# Designing a minibinder against a PemK/MazF family toxin

The target is a type II toxin-antitoxin system toxin of the PemK/MazF family, from a Planctomycetales bacterium.

Target sequence: MATPRKGEVWLVDMGYTAKTRPALVVSIAVAGNERVITTVVPHTTSERGTRFEAKSDVRWLKDGVFDVQGIGTYPTVKLIKKLGELPAEQYKDVASRMRLLLDLQ

Starting binder, 64 residues: SASEKLREAFRLLEQFEESGGDDEELLERALALIREAAEEADDEEMIEYVYSFVKYQARRAMRR

The predicted pose of the binder on its target:
């Protein structure tokens, strides 16, 4: 199975509480001596309307948002199936909301 | 587990697509596994996400 890359949306097993949902990969690939984990932003159809929610607009995904406040890191084996690649414009929107949330430039 | 069933379902769907969409038994088996996984996880919304992807993938495969 191919290594998950930043900008791809995967179906991810995030455990009993967070469920199995599409999530956007926001971390870069790991090198051989690094932990085999991947950081993702989950997709949800239960929008709250916050500034940390980025709309999705792709044909292979239900209408909804990437919930930046739900950002989490999981063992890479929990990524089940690549669903697609998010267009660069939509990725940039998620990234800007992440920088805001995490107080990064 | 539900994740193991989903992995198997996607493997069968890949085989179905490689067959040119001709082996309906593969599709039926994959869909059954997806329903089983959702029942085990008590998670019907997961089915909706997976079906959105399967529908998109099938349409793309048929255009080749």
């Amino acid at each position: 199975m191919a290594t998950p890359r930043k900008g791809e949306v995967w179906l991810v097993d995030m455990g009993y509480t967070a469920k199995t949902r599409p999530a956007l990969v926001v971390s870069i690939a790991v090198a051989g001596n690094e932990r085999v984990i991947t950081t993702v932003v989950p997709h949800t159809t239960s929008e709250r309307g916050t500034r940390f929610e980025a709309k999705s607009d792709v044909r292979w995904l239900k209408d909804g948002v990437f919930d930046v406040q739900g950002i989490g890191t999981y063992p890479t084996v929990k990524l089940i199936k690549k669903l697609g690649e998010l267009p660069a414009e939509q990725y940039k929107d998620v990234a800007s909301r992440m920088r805001l949330l995490l107080d990064l430039q | 587990s539900a994740s193991e069933k989903l992995r198997e379902a996607f493997r069968l769907l890949e085989q179905f697509e490689e067959s040119g969409g001709d082996d309906e038994e593969l599709l039926e088996r994959a869909l059954a596994l997806i329903r089983e996984a959702a029942e085990e996880a008590d998670d019907e919304e997961m089915i909706e996400y997976v079906y959105s992807f399967v529908k998109y993938q099938a349409r793309r495969a048929m255009r080749r």

The site spans target strands bearing Leu11, Thr20 to Pro22, His43 and Ile80 to Leu83, plus a loop from Arg59 to Lys62. The binder meets it with its first and third helices and an intervening loop. All structures and binding outcomes here are computed, not measured. Each trial modifies the working design, the best binder so far.

## Trial 1: Arg7Trp and Phe53Val

With Arg7Trp and Phe53Val, predicted association deteriorates sharply. Beforehand, Arg7 in the first helix hydrogen-bonds to the target's Val77 backbone and rests on its Ile80, while Phe53 in the third covers target Lys81 and Leu83. The variant cannot be placed reliably on the target, and either substitution could be responsible.

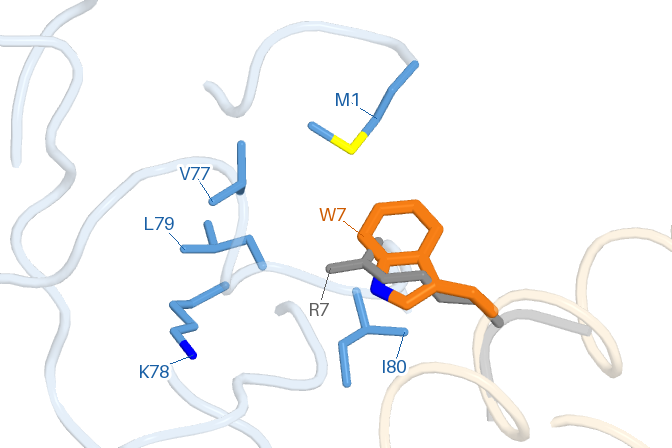
Arg7Trp beside target Val77 to Ile80, with the old side chain gray, the new one orange and target residues blue. Only one of the repeated predictions is pictured each time, with dashes for its possible hydrogen bonds; the description keeps to bonds found in a majority of the models.

## Trial 2: Met46Glu and Gln57Arg

For Met46Glu with Gln57Arg, both in the third helix, the predicted call is worse. Glu46 lies against target Thr20 as methionine did, but brings a charge there. Arg57 puts a positive charge near target Lys81, where glutamine had no lasting contact. Either could be costly.

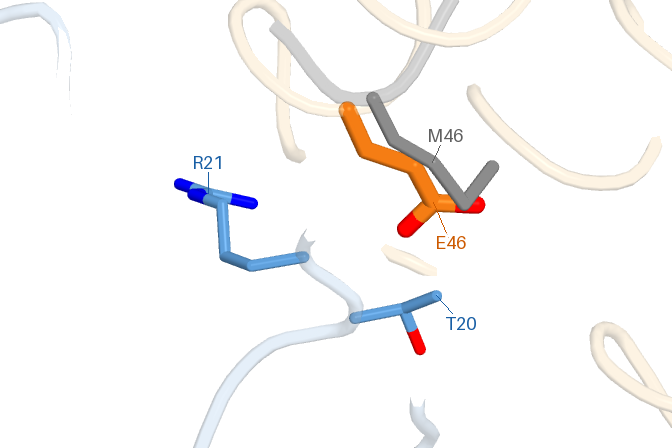
Met46Glu with target Thr20 and Arg21.

## Trial 3: Asp43Trp

Asp43Trp on the binder sends predicted binding far below the working design. This loop aspartate forms a salt bridge with target Arg21, and with tryptophan no dependable binding arrangement emerges. Lost charge pairing, added bulk or a disturbed loop may be the cause.

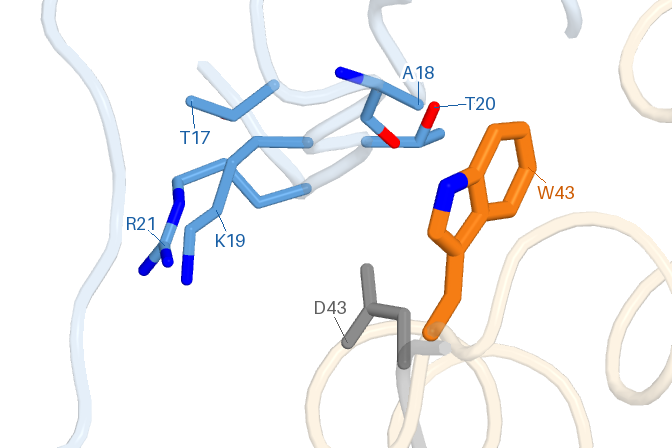
Asp43Trp beside target Thr17 to Arg21.

## Trial 4: Ser52His

In terms of predicted binding, Ser52His is an improvement. Serine, in the third helix, only grazes target Trp60 and Lys62. Histidine reaches across to lie against the target's Trp60, Leu61 and Lys62 and hydrogen-bonds to the backbone of Arg59 and Leu61. Its polar ring probably fills spare room while satisfying exposed backbone groups. Binder Asp43 also picks up target Lys19 and Thr20. His52 joins the working design.

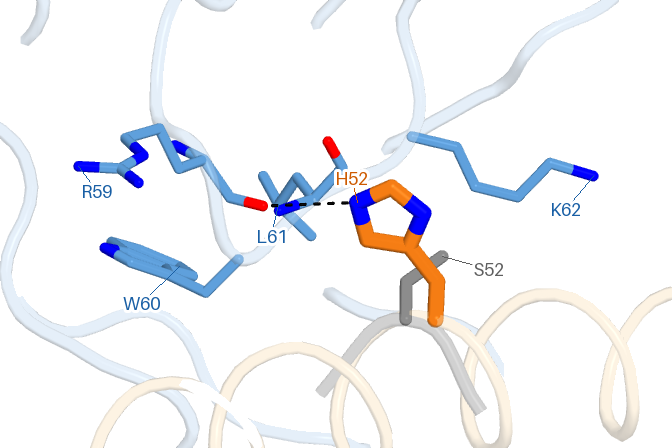
Ser52His against target Arg59 to Lys62.

## Trial 5: Glu48Leu

With Glu48Leu, modelled association seems to hold. Leucine keeps this third-helix position against target Lys62 but gives up the salt bridge, suggesting that the charge pair adds little. The working design retains Glu48.

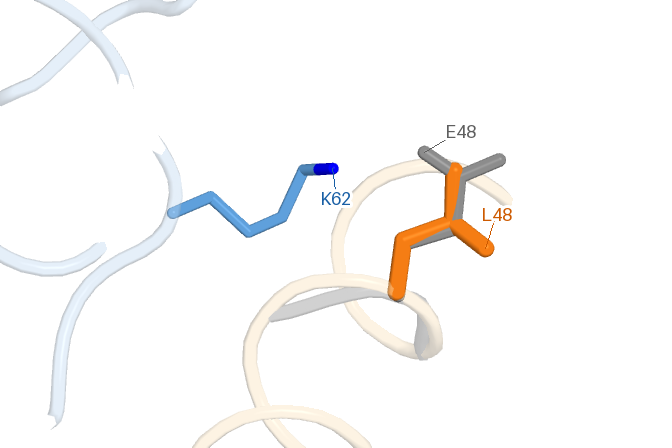
Glu48Leu next to target Lys62.

## Trial 6: Glu48Asp

The computed call on Glu48Asp is no real difference. The shorter acid preserves both the packing and the salt bridge with target Lys62, so exact reach seems unimportant. It is not adopted.

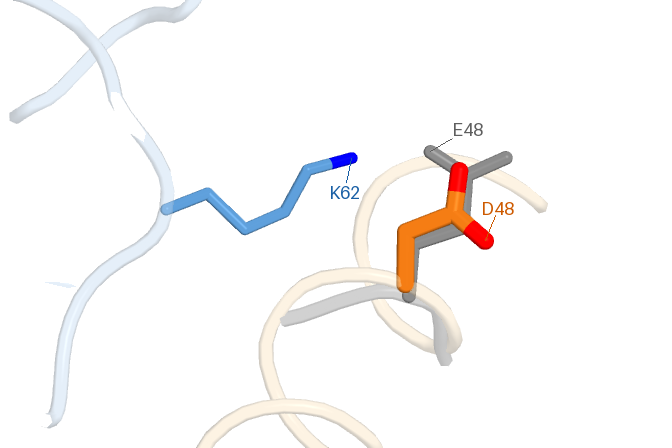
Glu48Asp next to target Lys62.

## Trial 7: Arg7Ile

Arg7Ile leaves predicted binding about level with the working design. Isoleucine cannot make the hydrogen bond to target Val77 and only brushes target Ile80, so arginine's contacts appear dispensable. Arg7 nonetheless stays.

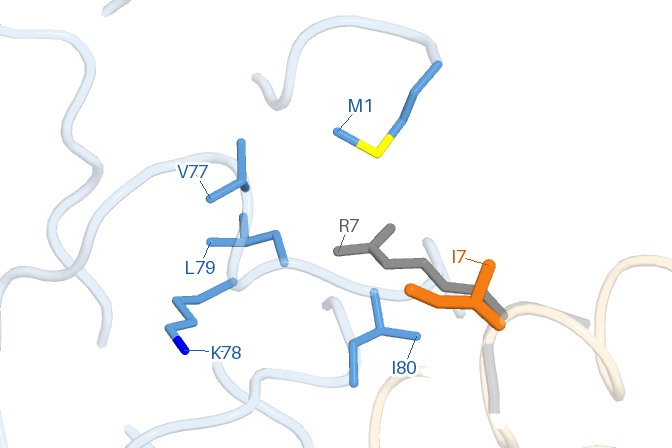
Arg7Ile near target Val77 to Ile80.

## Trial 8: Arg7Asp

For predicted binding, Arg7Asp is a step backward. Aspartate gives up the same contacts as isoleucine, but binder Ser3 also loses its hydrogen bond to target Asp13. Since isoleucine is tolerated, the likelier problem is a negative charge beside the target's nonpolar Ile80, or an unsettled first helix.

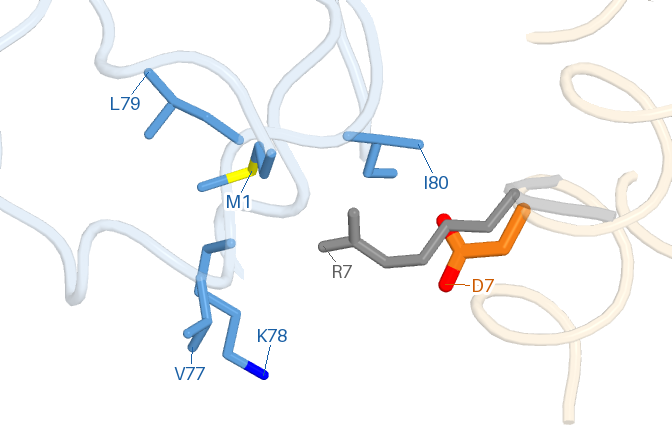
Arg7Asp near target Val77 to Ile80.

## Trial 9: Glu48Gly

With Glu48Gly, association is predicted to hold. Without a side chain, the position hardly meets target Lys62, while the backbone of binder Asp42 gains a hydrogen bond to target Lys19. Together with the leucine and aspartate results, this suggests position 48 carries little load. Glycine is not kept.

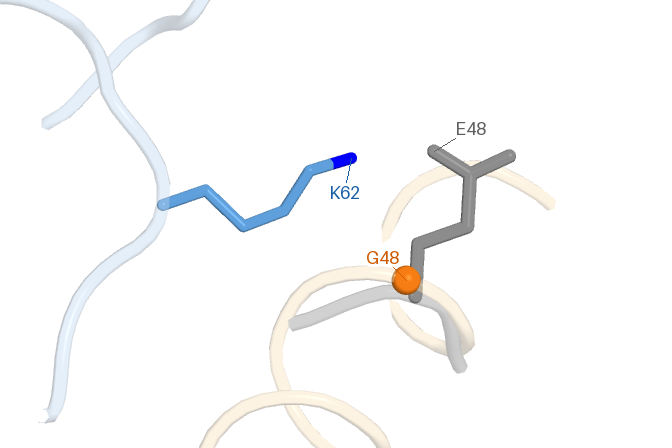
Glu48Gly next to target Lys62.

## Trial 10: Leu6Tyr

On Leu6Tyr, the modelled call is worse. Leucine in the first helix sits against target Ile80, whereas tyrosine lies against target Thr20. Binder Met46 gains target Leu11, but Phe10 loses target Ile80 and Phe53 loses target Lys81. The larger ring seems to shift the binder's nonpolar packing unfavorably.

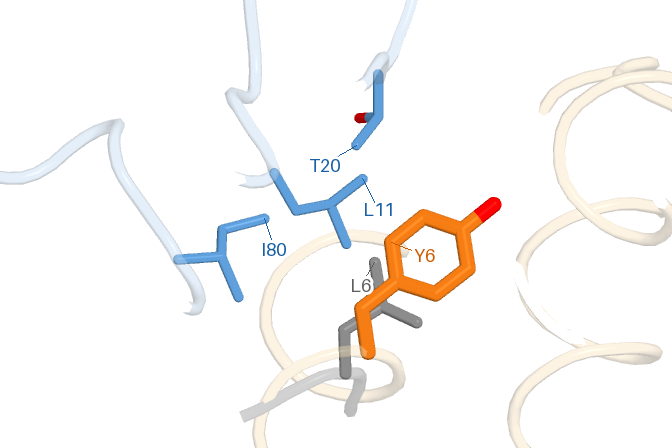
Leu6Tyr among target Leu11, Thr20 and Ile80.

## Trial 11: Arg7Asp and Glu45Lys

Arg7Asp with Glu45Lys takes predicted binding down. Asp7 again makes little contact, and the link from binder Ser3 to target Asp13 again breaks. Lys45, in the third helix, still lies along target Arg21 but forfeits the salt bridge, and its hydrogen bond moves from target Thr45 to Ser46. Arg7Asp is unfavorable alone, so the effect of Glu45Lys remains uncertain.

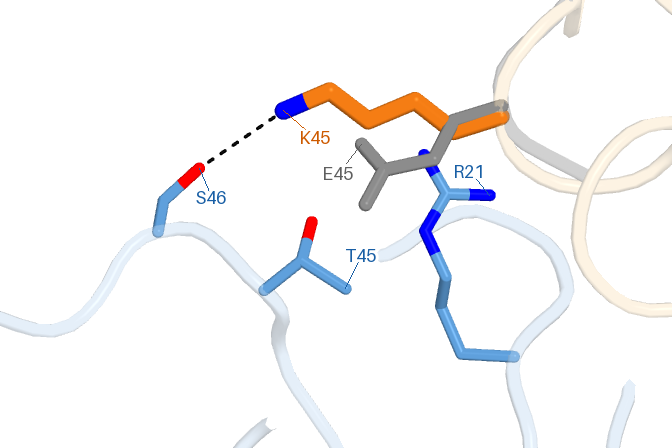
Glu45Lys with target Arg21, Thr45 and Ser46.

## Trial 12: Glu14Ser

In predicted binding, Glu14Ser is neither a gain nor a loss. In the working design, this first-helix glutamate forms a salt bridge with target Lys81, which serine scarcely reaches. That bridge appears optional, and serine is not carried forward.

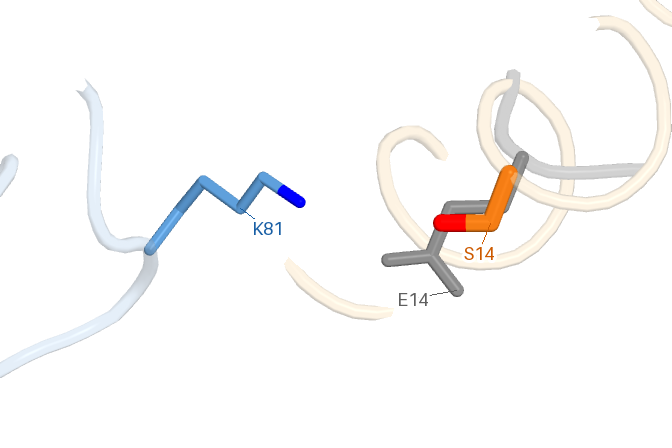
Glu14Ser near target Lys81.

## Trial 13: Lys5Leu and Glu14Asp

With Lys5Leu and Glu14Asp, modelled association improves. Neither residue at position 5 of the first helix makes sustained target contact, and Asp14 keeps the salt bridge to target Lys81. Binder Phe53 gains target Trp60 and Glu45 gains a hydrogen bond to the target's Thr45 backbone, while Leu6 leaves target Ile80 and Asp43 leaves target Lys19 and Thr20. The binder may sit slightly differently, but neither substitution can be credited alone. Both enter the working design.

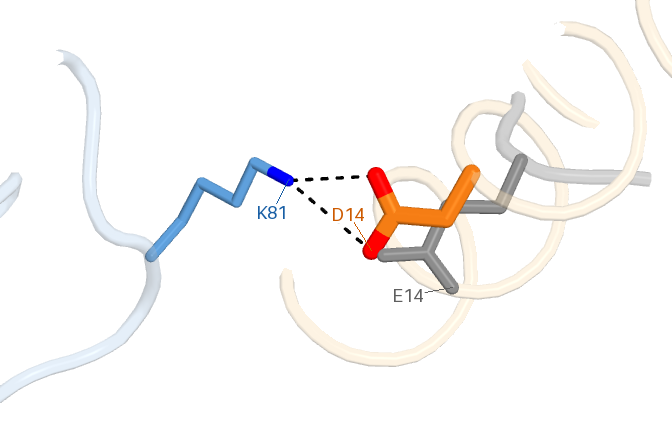
Glu14Asp near target Lys81.

## Trial 14: Phe53Trp

The predicted call for Phe53Trp is worse. Tryptophan retains phenylalanine's contacts with target Trp60, Lys81 and Leu83 and adds a hydrogen bond to the Leu83 backbone. However, binder Arg7 and Glu45 lose hydrogen bonds to the backbone of target Leu79 and Thr45, respectively. The larger ring may displace the binder enough to outweigh its new bond.

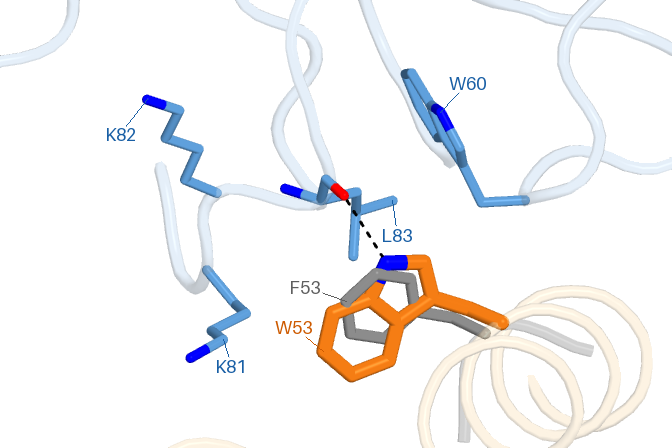
Phe53Trp among target Trp60 and Lys81 to Leu83.

## Trial 15: Phe10Thr

Phe10Thr drops computed binding far below the working design. Phenylalanine in the first helix spans target Leu11 and Lys81, but threonine reaches only Lys81. Binder Arg7 also loses its bond to target Leu79. A small polar side chain probably leaves a gap over Leu11, where the ring buried nonpolar surface.

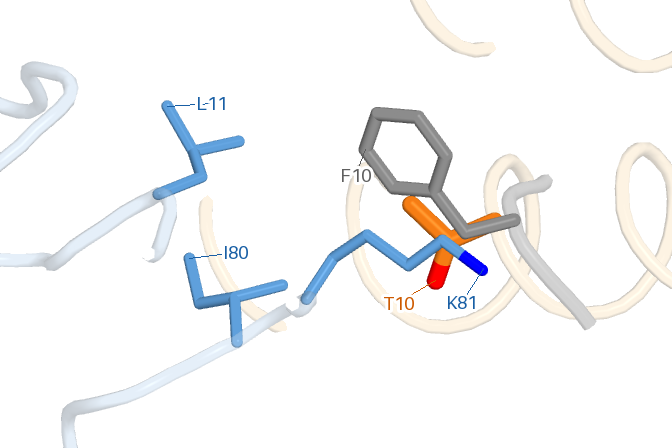
Phe10Thr with target Leu11, Ile80 and Lys81.

## Trial 16: Tyr49Phe

In terms of expected binding, Tyr49Phe is a setback. Tyrosine, in the third helix, nestles among target Arg21, Pro22, His43, Thr45 and Lys62, hydrogen-bonding to His43 and the backbone from His43 to Thr45. Phenylalanine keeps only the Pro22 contact. The residues differ by just a hydroxyl, which apparently both supplies those bonds and holds the ring in place.

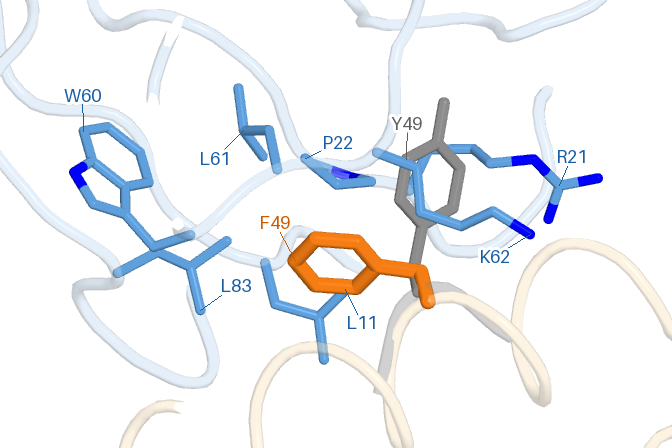
Tyr49Phe near target Arg21, Pro22 and Trp60 to Lys62.

## Trial 17: Asp14Asn and Asp43Asn

With Asp14Asn and Asp43Asn, predicted association deteriorates severely. Asn14 loses hold of target Lys81. Asn43 trades the salt bridge with target Arg21 for contacts with target Lys19 and the Thr20 backbone, and binder Glu45 stops packing against Arg21. The earlier tolerance of Ser14 points toward position 43, although that was in a different working design and these substitutions are not separated.

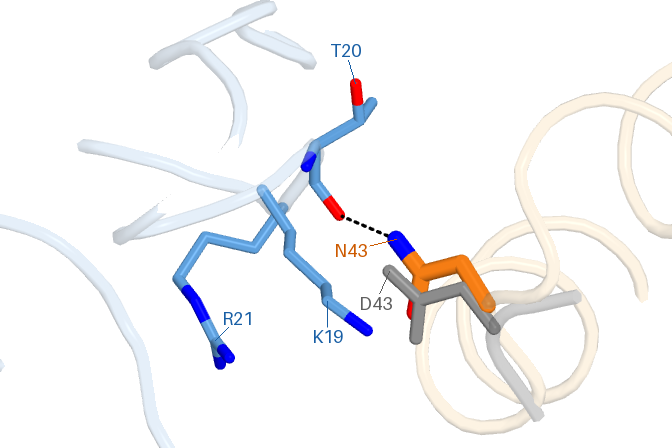
Asp43Asn beside target Lys19, Thr20 and Arg21.

## Trial 18: Glu48Asp

For Glu48Asp on the current working design, the predicted call is no appreciable difference. Glu48 now touches target Lys62 without a salt bridge. Aspartate restores the bridge to no evident benefit, and Glu48 stays.

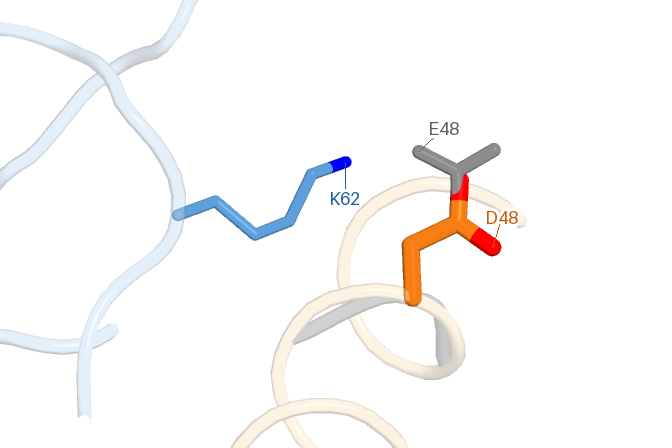
Glu48Asp next to target Lys62.

## The final design

The best design carries Lys5Leu, Glu14Asp and Ser52His. It is predicted to bind far better than the starting binder, with a confidently modelled interface.

Final sequence: SASELLREAFRLLDQFEESGGDDEELLERALALIREAAEEADDEEMIEYVYHFVKYQARRAMRR

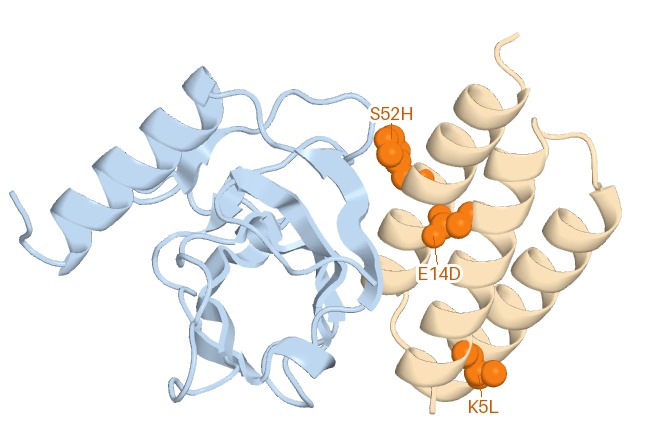
The final complex, with the target pale blue, the binder pale orange and the side chains that differ from the start as orange spheres.

## What this target wants from a binder

The predictions favor a large nonpolar ring at binder position 10 over target Leu11, tyrosine at 49 bonding to the target's His43 to Thr45 stretch, and histidine at 52 against the backbone of its Arg59 to Lys62 loop. They also favor aspartate at 43 facing target Arg21, and phenylalanine rather than tryptophan at 53. Leu5 and Asp14 are favored as a pair.

Salt bridges appear unequal in value. Both variants that remove the acid at 43 fare very poorly in prediction, whereas the bridge to target Lys62 is dispensable and serine can replace Glu14. Position 7 accepts arginine or isoleucine.

The predictions argue against aspartate at 7, tyrosine at 6, threonine at 10 and removing the Tyr49 hydroxyl. The pairs Glu46 with Arg57 and Trp7 with Val53 are also disfavored, though their individual effects are unresolved.